Scientist: The target is an LppP/LprE family lipoprotein from Curtobacterium, and the sequence may be only one domain of it.
Target sequence: MTETVTAPPSVAASTPTPTPTPTCGPTSGAEAAAAGIAALPLPAGLEDAKWDAANADYSGYDACAPLSWSVVEPEFATAGSPYAILLFHEGRYLGTATAEQYAFEPTIERRSESAVTVTYKFAKAGEPNAAPSGRTTATFTWNDETGRVDMTGDTPPAQ
The starting binder, a nanobody: QVQLQESGGGLVQAGGSLRLSCAASGRTDSVYSYGWFRKAPGKEREFVAAINLIDDYTYYADSVKGRFAFSRDNAKNTVYLQMNSLKPEDTAVYYCVARPLRTDRSRSSDELNYWGQGTQVTVSS

Predicted structure:
């Protein structure tokens, strides 16, 4: 009996096995996010506005982590303006956490190298934008099997 | 600290023009955008116009596009809002706002902005 039981498939032999390299992106979140922010659409009524890359919150960025984040808002945002949560895998920009961007600055806590929990705020019926009491949480997790981010929990209710 | 002083408000008939000025002093070297907001009685404060100093990009609320023009004079640390074809709906207190680079995150984003005292614009019919 030859060693054929443990041998890799012959189809894979046509491609050289690459030497592992570090899979970390740029050291700064601003660099990692720049093209993504420039391409990020603005909602109706704000189409000419500008996402504020200069003052975005890059503190959640980690060039090497399976999941990290940044938060950007339009310049001169009000409490009702959208906040975009940007997601990264090993410093590579993935897109926004949600298809829609929600009002009010969220809070974001790291749960692990691969997971973050977002607490969204929202104004309940009849509340002023200055004092939103609604809260909901969603957890975003990098899924190594699918190469995607999974969401559990809830985003703010429709207006 | 950045201090902002608005001027140029007043009473004008519909169809008329005014030019608002906003003179900035203090630590203006960290300011990368200026804007104008307005507050009318019974309405929330609303965005009017802004300029980003990094690329000189100007942008406007839909209600004022084509009528208002933002400009600046770097030598005087002054920004201007030229308001043409004024309507009674433009009646408000107009505030200049300056947005500096953030140095820490202990304050919320909207608390970063420096605001002037405001100047009254009244458009009579």
């Amino acid at each position: 009996m030859t060693e054929t039981v443990t041998a890799p498939p012959s189809v894979a032999a046509s491609t050289p096995t690459p030497t592992p390299t570090p899979t970390c992106g740029p050291t700064s979140g601003a660099e990692a996010a720049a093209a993504g922010i420039a391409a990020l659409p603005l909602p109706a009524g704000l189409e000419d506005a500008k996402w504020d890359a200069a003052n975005a919150d890059y503190s959640g960025y980690d060039a090497c982590a399976p999941l990290s984040w940044s938060v950007v808002e339009p310049e001169f945002a009000t409490a009702g303006s959208p906040y975009a949560i940007l997601l990264f895998h090993e410093g590579r920009y993935l897109g926004t956490a949600t298809a829609e961007q929600y009002a009010f600055e969220p809070t974001i806590e790291r749960r692990s190298e691969s997971a973050v929990t977002v607490t969204y705020k929202f104004a309940k019926a009849g509340e002023p934008n200055a004092a939103p009491s609604g809260r909901t949480t969603a957890t975003f997790t990098w899924n190594d099997e699918t190469g995607r981010v999974d969401m559990t929990g809830d985003t703010p209710p429709a207006q | 600290q950045v201090q902002l002083q608005e001027s140029g408000g007043g009473l004008v008939q519909a169809g008329g023009s005014l030019r608002l000025s906003c003179a900035a002093s203090g630590r203006t070297d960290s300011v990368y955008s200026y804007g104008w907001f307005r507050k009318a009685p019974g309405k929330e404060r609303e965005f009017v116009a802004a300029i980003n100093l990094i690329d000189d990009y100007t942008y406007y609320a839909d209600s004022v596009k084509g009528r208002f023009a933002f400009s600046r004079d770097n030598a005087k640390n002054t920004v201007y809002l030229q308001m043409n074809s004024l309507k009674p709906e433009d009646t408000a207190v107009y505030y200049c706002v300056a947005r500096p680079l953030r140095t820490d995150r202990s304050r919320s984003s909207d608390e970063l902005n420096y605001w002037g005292q405001g100047t009254q614009v009244t458009v009579s019919s």
Everything we discuss, structures and outcomes alike, is computed by a structure prediction model, and no experiment has tested any of it.

Scientist: The first round is Tyr32Gln + Ala50Leu. Tyr32, in CDR1, hydrogen-bonds to the target's Asp52 and Asn55 and lies against Ala54. Ala50, in CDR2, rests on the target's Phe76. Which way does the pair shift affinity?

Colleague: Downward, by a large predicted margin, so the starting design stays the baseline. The model finds no trustworthy placement for this variant, so there are no new contacts to read. Gln32 gives up an aromatic ring and Leu50 adds bulk beside Phe76. Either could hurt, and the round can't separate them.

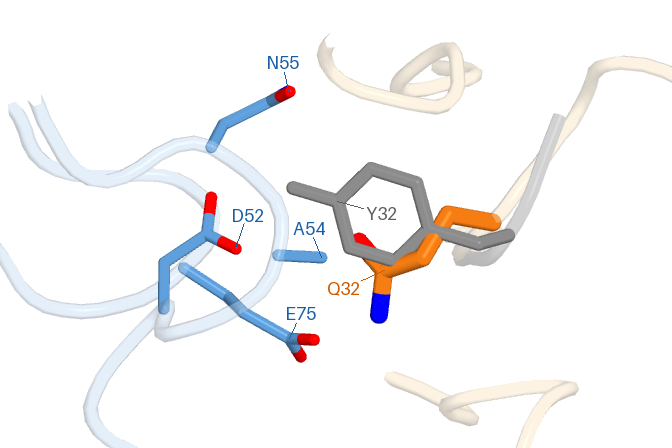
Close-up of Tyr32Gln laid onto the earlier design's pose, with the old side chain in gray, the new one in orange and the target's Asp52, Ala54, Asn55 and Glu75 in blue. Here and below, any dashes link polar atoms that lie close in one sampled model; some don't hold up in repeat predictions, and the text doesn't count them.

Scientist: Next is Tyr59Asn + Leu101Tyr. Tyr59, in CDR2, packs along the target's Asp48, Ala49 and Lys50 and hydrogen-bonds to Glu75. Leu101, in CDR3, packs on the target's Ala54. Does this confer improved recognition?

Colleague: No, recognition is predicted to worsen, and the baseline is unchanged. Asn59 keeps only a hydrogen bond to the backbone of the target's Asp48, while Tyr101 makes just slight contact with Ala54 and Asn55. The likely reason is that small, polar Asn59 can't replace the broad packing of a tyrosine ring.

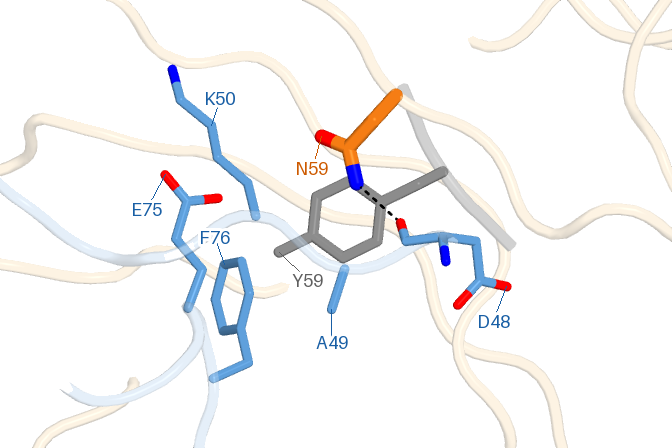
Close-up of Tyr59Asn with the target's Asp48, Ala49, Lys50, Glu75 and Phe76.

Scientist: Now four together: Asp55Tyr + Tyr57Ser + Arg99Ser + Ser109Leu. In CDR2, Asp55 forms a salt bridge with the target's Lys50, and Tyr57 hydrogen-bonds to the backbone of Asp48. In CDR3, Arg99 bridges the target's Asp52 and Glu73 and packs on Phe76, and Ser109 hydrogen-bonds to Glu73. Briefly, what happens to binding?

Colleague: It's impaired, with a large predicted loss, so the baseline stands. Tyr55 and Ser57 find no steady partner, Ser99 keeps only Phe76, and Leu109 packs on the target's Glu73 and Ala77. Arg102 picks up a salt bridge with Glu73, but that evidently doesn't compensate. Lost charge pairing is a plausible cause, though four substitutions share the blame.

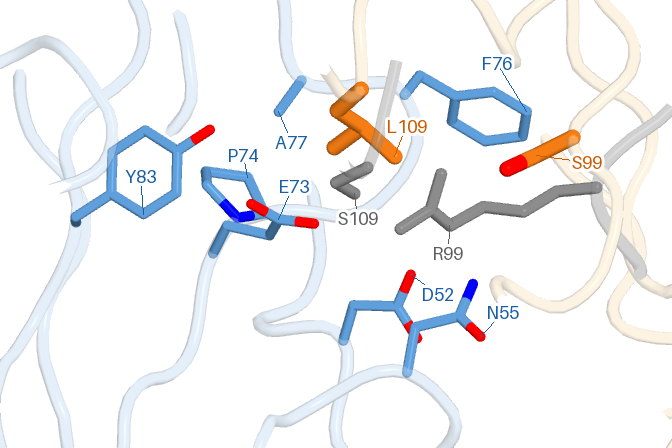
Close-up of Arg99Ser and Ser109Leu with the target's Asp52, Asn55, Glu73, Pro74, Phe76, Ala77 and Tyr83.

Scientist: Then Asn52Gly + Leu112Val. Asn52, in CDR2, packs on the target's Lys50 and hydrogen-bonds to Glu75. Leu112, late in CDR3, only grazes Asn55. Up or down?

Colleague: Downward, and far so by prediction; the baseline doesn't move. Neither new residue holds a steady contact, and Ser33 loses its hydrogen bond to the target's Glu75 as well. Glycine has no side chain to offer Lys50 or Glu75, which probably matters more than trimming a leucine that did little.

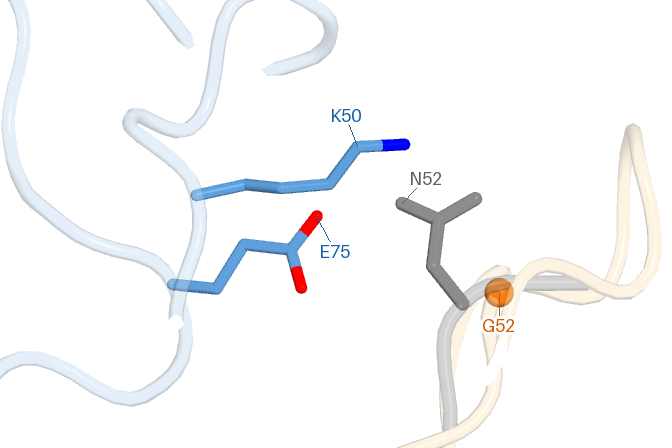
Close-up of Asn52Gly with the target's Lys50 and Glu75.

Scientist: Position 32 again: Tyr32Lys + Ser108Pro. Tyr32 still has its hydrogen bonds to the target's Asp52 and Asn55. Ser108, in CDR3, lightly touches Glu105. Is recognition improved?

Colleague: Yes, it's predicted to improve, and this variant becomes the baseline. Lys32 forms salt bridges with the target's Asp52 and Glu75 while still packing on Ala54 and Asn55. Pro108 has no steady contact. A positive charge facing two acids is the likely gain, although the proline's share isn't isolated.

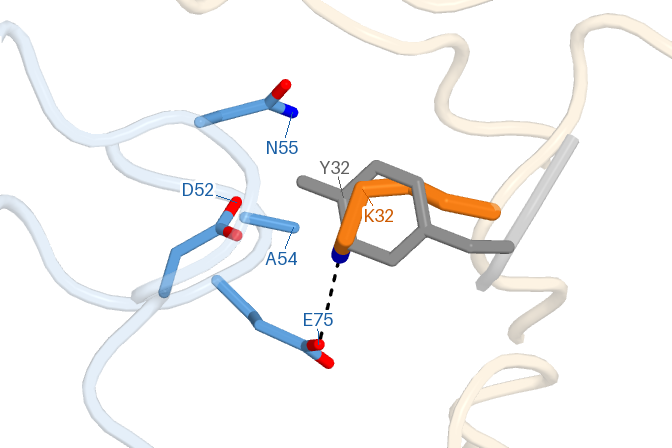
Close-up of Tyr32Lys with the target's Asp52, Ala54, Asn55 and Glu75.

Scientist: On that baseline, Arg99Lys + Leu101Asn. Arg99 bridges the target's Asp52 and Glu73 and packs on Phe76; Leu101 now touches Ala54 and Asn55 only lightly. The effect on binding, briefly?

Colleague: Impaired, with a large predicted drop, and the baseline is kept. Lys99 holds Glu73 and Phe76 but loses the target's Asp52, and Asn101 merely brushes Asn55. Charge alone seems insufficient at position 99; arginine's larger charged group probably serves two acids better.

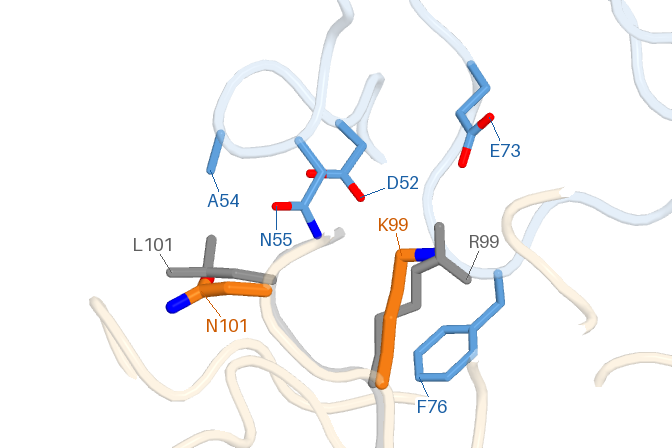
Close-up of Arg99Lys and Leu101Asn with the target's Asp52, Ala54, Asn55, Glu73 and Phe76.

Scientist: Leu53Val + Arg105Lys. Leu53, in CDR2, has no steady contact. Arg105, in CDR3, hydrogen-bonds to the backbone of the target's Asn55 and Ala56, and both packs on Asp57 and forms a salt bridge with it. Which direction?

Colleague: Downward; affinity is expected to drop, and the baseline holds. Val53 is as idle as Leu53 was, while Lys105 only skims the target's Ala56. Suspicion therefore falls on position 105, where lysine has fewer hydrogen-bonding groups than arginine.

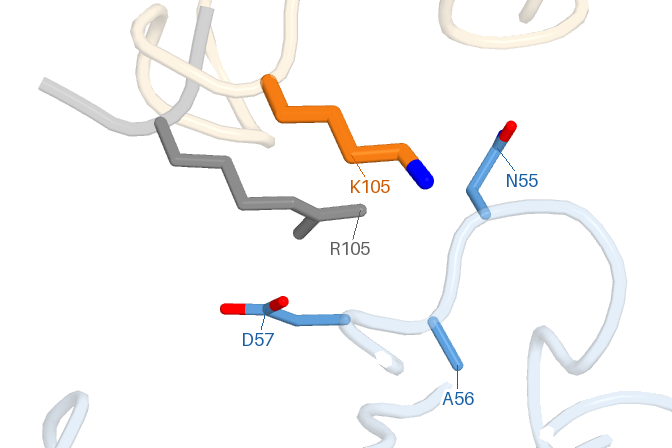
Close-up of Arg105Lys with the target's Asn55, Ala56 and Asp57.

Scientist: Ser33Ala + Pro100His. Ser33, in CDR1, hydrogen-bonds to the target's Glu75 and packs on Phe76. Pro100, in CDR3, gives a backbone hydrogen bond to Asn55. Does the target recognize this better?

Colleague: Yes, by prediction, so both substitutions join the baseline. Ala33 packs on the target's Glu75 and Phe76, and His100 keeps the backbone hydrogen bond. Ala50 and Asn113 now pack on Phe76 too, though Asn52 and Tyr59 lose their hydrogen bonds to Glu75. A small nonpolar residue plausibly suits the phenylalanine, but the histidine's part is unresolved.

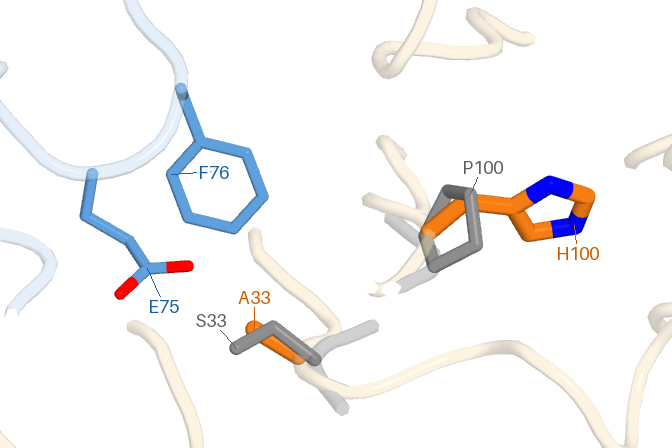
Close-up of Ser33Ala and Pro100His with the target's Glu75 and Phe76.

Scientist: Ala50Val + Arg99Tyr. Ala50 packs on the target's Phe76, and Arg99 still bridges Asp52 and Glu73 beside it. Briefly, and binding?

Colleague: Impaired, far below the baseline in the predictions, so nothing carries over. The model can't settle on a pose, which leaves no contacts to compare. Tyr99 has no positive charge for the target's two acids, a likely problem, but Val50 could contribute.

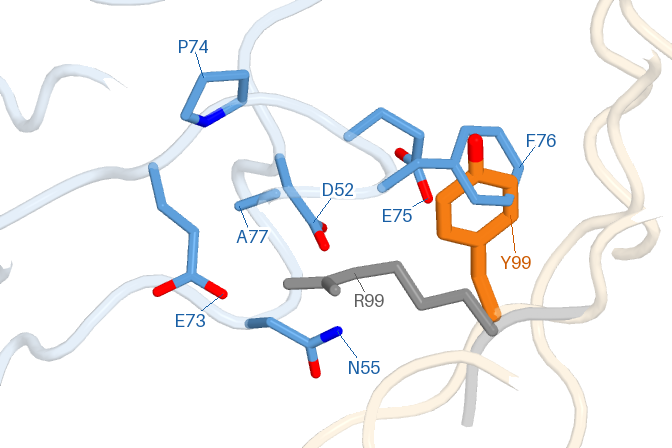
Close-up of Arg99Tyr laid onto the earlier design's pose, with the target's Asp52, Asn55, Glu73, Pro74, Glu75, Phe76 and Ala77.

Scientist: Another four: Asp55Glu + Thr58Ile in CDR2, Asp110Glu + Glu111Gly in CDR3. Of the old residues, only Asp110 has a steady contact, packing on the target's Thr78. Which way does affinity move?

Colleague: Upward, it's predicted, and all four enter the baseline. Glu110 packs on the target's Thr78 and Ala79, and Glu55 grazes Ala53. Ile58 and Gly111 touch nothing steadily. Elsewhere, Ile54 now packs on the target's Ala54, and Tyr59 regains its hydrogen bond to Glu75. Glutamate's extra length may explain the wider contact at 110, but no single substitution can claim the gain.

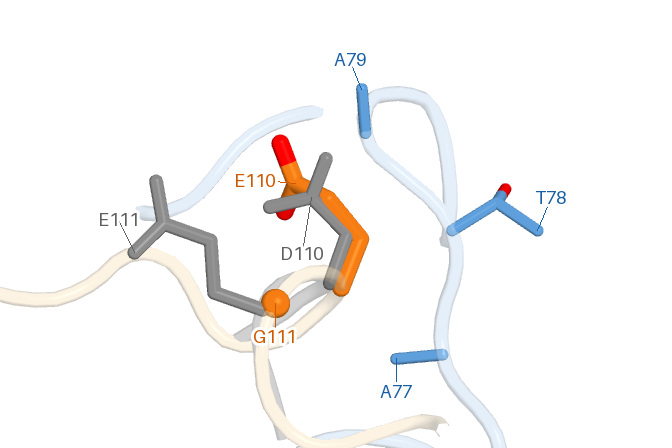
Close-up of Asp110Glu and Glu111Gly with the target's Ala77, Thr78 and Ala79.

Scientist: Gly35Asp + Arg105Lys. Gly35, in CDR1, just touches the target's Phe76. Arg105 hydrogen-bonds to the backbone of Asn55 and packs on Asp57. Is recognition better?

Colleague: No, it's predicted to be much worse, and the baseline remains. No reliable pose emerges. Asp35 would put a charge where there was no side chain, near an aromatic residue, which is probably unfavorable; Lys105 may add to the harm.

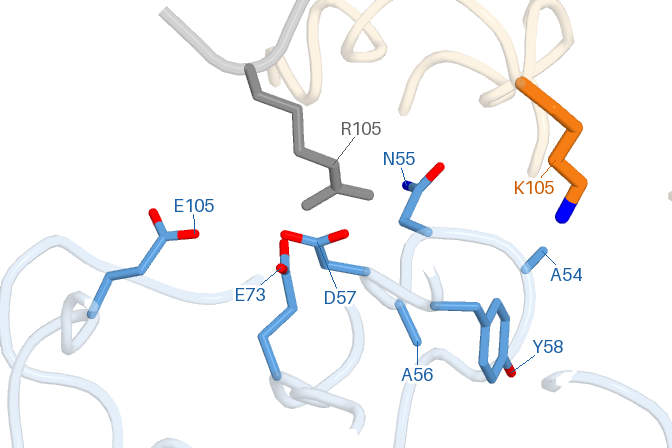
Close-up of Arg105Lys laid onto the earlier design's pose, with the target's Ala54, Asn55, Ala56, Asp57, Tyr58, Glu73 and Glu105.

Scientist: Lys32Gln + Ala33Pro, neighbors in CDR1. Lys32 has its salt bridges to the target's Asp52 and Glu75, and Ala33 packs on Glu75 and Phe76. Briefly, the effect?

Colleague: Impairs binding, with a large predicted loss; the baseline is retained. Again the pose is unreliable. Gln32 is neutral, so it can't pair with the acids, and the rigid Pro33 may disturb the loop. The two effects can't be told apart.

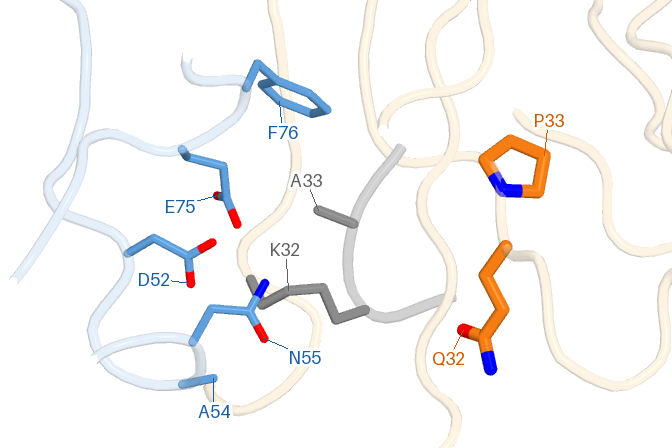
Close-up of Lys32Gln and Ala33Pro laid onto the earlier design's pose, with the target's Asp52, Ala54, Asn55, Glu75 and Phe76.

Scientist: Glu55Asp + His100Pro + Asp104Thr + Glu110Asp. Glu55 grazes the target's Ala53, His100 has its backbone hydrogen bond to Asn55, Asp104 is idle, and Glu110 packs on Thr78 and Ala79. Up or down?

Colleague: Downward, by a wide predicted margin, so the baseline stays. Asp55 actually gains a salt bridge with the target's Lys50, and Pro100 keeps the backbone bond. Thr104 does nothing steady, and the shorter Asp110 barely reaches Ala79. That lost packing may contribute, but the contacts don't fully explain so large a fall.

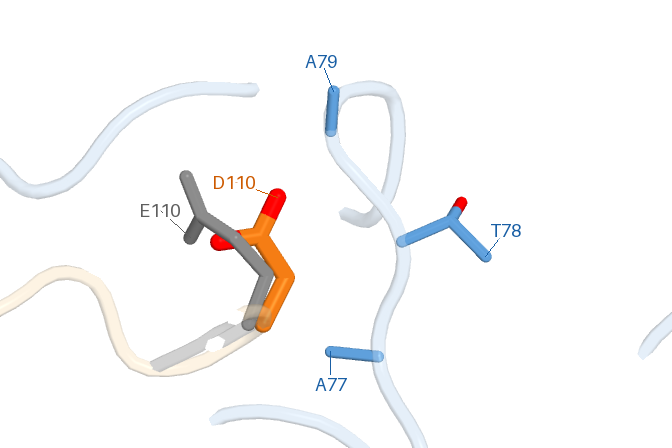
Close-up of Glu110Asp with the target's Ala77, Thr78 and Ala79.

Scientist: Asn52Arg + Tyr59Asn + Arg102Lys + Glu110Gly. Asn52 now barely touches the target's Glu75. Tyr59 packs on Ala49 and Lys50 and hydrogen-bonds to Glu75. Arg102, in CDR3, bridges Glu73 and Glu105 and packs on Asn55, and Glu110 covers Thr78 and Ala79. Any better recognized?

Colleague: No, far worse by prediction, and the baseline is unchanged. Arg52 does gain a salt bridge with the target's Glu75, but Asn59 is left with the backbone of Asp48, Lys102 drops Glu73, and Gly110 makes only faint contact. One new charge pair probably can't repay that much lost contact.

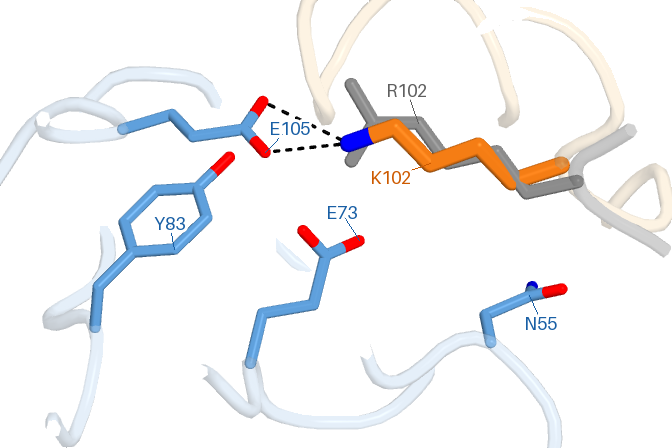
Close-up of Arg102Lys with the target's Asn55, Glu73, Tyr83 and Glu105.

Scientist: Ile54Glu + Tyr57Trp + Ser109Leu + Asn113Val. Ile54 packs on the target's Ala54, Tyr57 on Lys50. Ser109 hydrogen-bonds to Glu73. Asn113, at the end of CDR3, packs on Phe76 and hydrogen-bonds to the backbone of Ala77. Briefly, and binding?

Colleague: Impaired, with a large predicted loss; the baseline holds. There's no dependable pose. Leu109 and Val113 can't make the side-chain hydrogen bonds of the residues they replace, a likely cost, but the four can't be untangled.

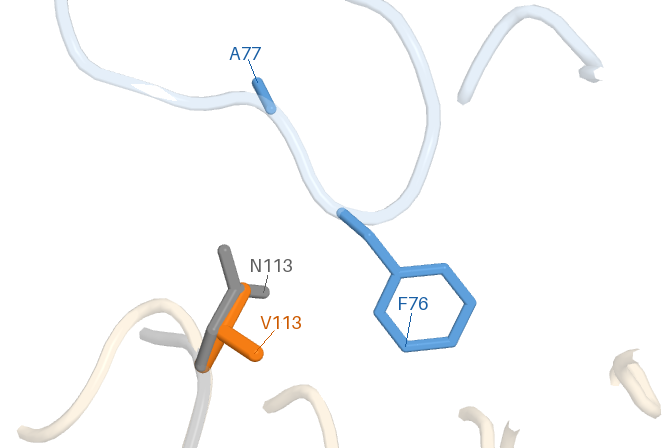
Close-up of Asn113Val laid onto the earlier design's pose, with the target's Phe76 and Ala77.

Scientist: Lys32His + His100Ser + Leu101Asn + Arg105Thr. Lys32 and Arg105 have the contacts we've covered, His100 its backbone bond to the target's Asn55, and Leu101 a light touch on Ala54 and Asn55. Which direction?

Colleague: Downward, and far so in the predictions, so the baseline survives. His32 hydrogen-bonds to the target's Asp52 and Asn55 but loses both salt bridges. Ser100 keeps the backbone bond, Asn101 only brushes Asn55, and Thr105 reaches nothing steadily. Weaker charge pairing at 32 and the short Thr105 are the likeliest causes.

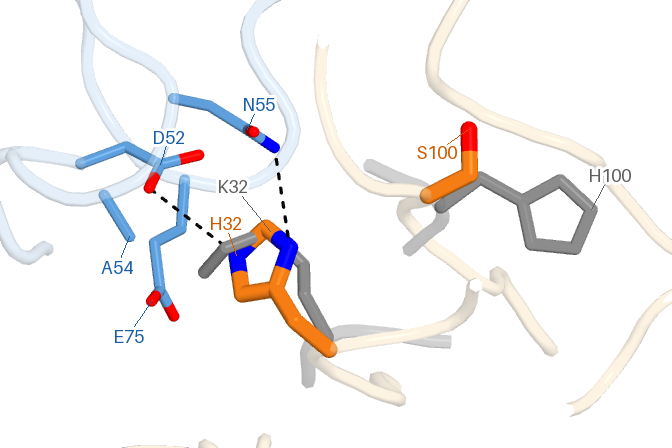
Close-up of Lys32His and His100Ser with the target's Asp52, Ala54, Asn55 and Glu75.

Scientist: So which design finishes on top?

Colleague: The one set by Asp55Glu + Thr58Ile + Asp110Glu + Glu111Gly, which also carries Tyr32Lys, Ser108Pro, Ser33Ala and Pro100His. It's predicted to be far better than the start.
Final design: QVQLQESGGGLVQAGGSLRLSCAASGRTDSVKAYGWFRKAPGKEREFVAAINLIEDYIYYADSVKGRFAFSRDNAKNTVYLQMNSLKPEDTAVYYCVARHLRTDRSRPSEGLNYWGQGTQVTVSS

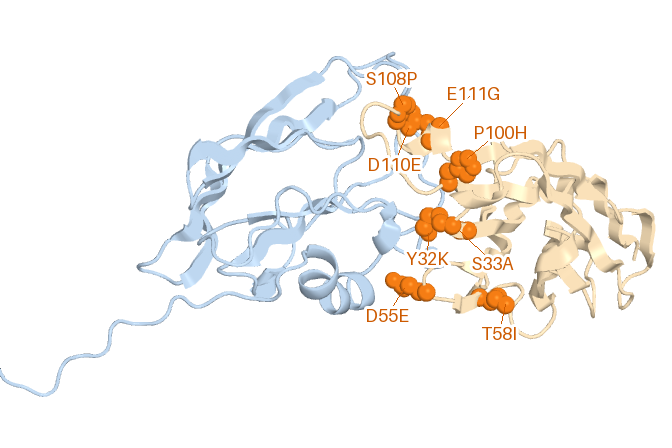
The whole final complex, target in pale blue and binder in pale orange, with the side chains that differ from the start as orange spheres.

Scientist: What does this target want from a binder?

Colleague: The predictions favor positive charge facing its acids. Lysine at 32 meets Asp52 and Glu75, and glutamine or histidine there appears only in losing rounds. Arginine at 99 spans Asp52 and Glu73; serine, lysine and tyrosine all coincide with large losses. Arginine also looks best at 105, beside Asn55 and Asp57, and at 102, near Glu73 and Glu105, though 102 was varied only once, in company.

Around Phe76, they favor small residues: alanine at 33 and 50, and glycine at 35. Avoid bulk at 50, proline at 33 and a charge at 35, bearing in mind that each was tried alongside another substitution. Keep Tyr59 for its packing on Ala49 and Lys50, since asparagine loses twice. Polar Ser109 and Asn113 seem worth keeping for their hydrogen bonds, and Glu110 for its reach over Thr78 and Ala79. Position 100 is less clear, because proline, histidine and serine all keep the same backbone bond.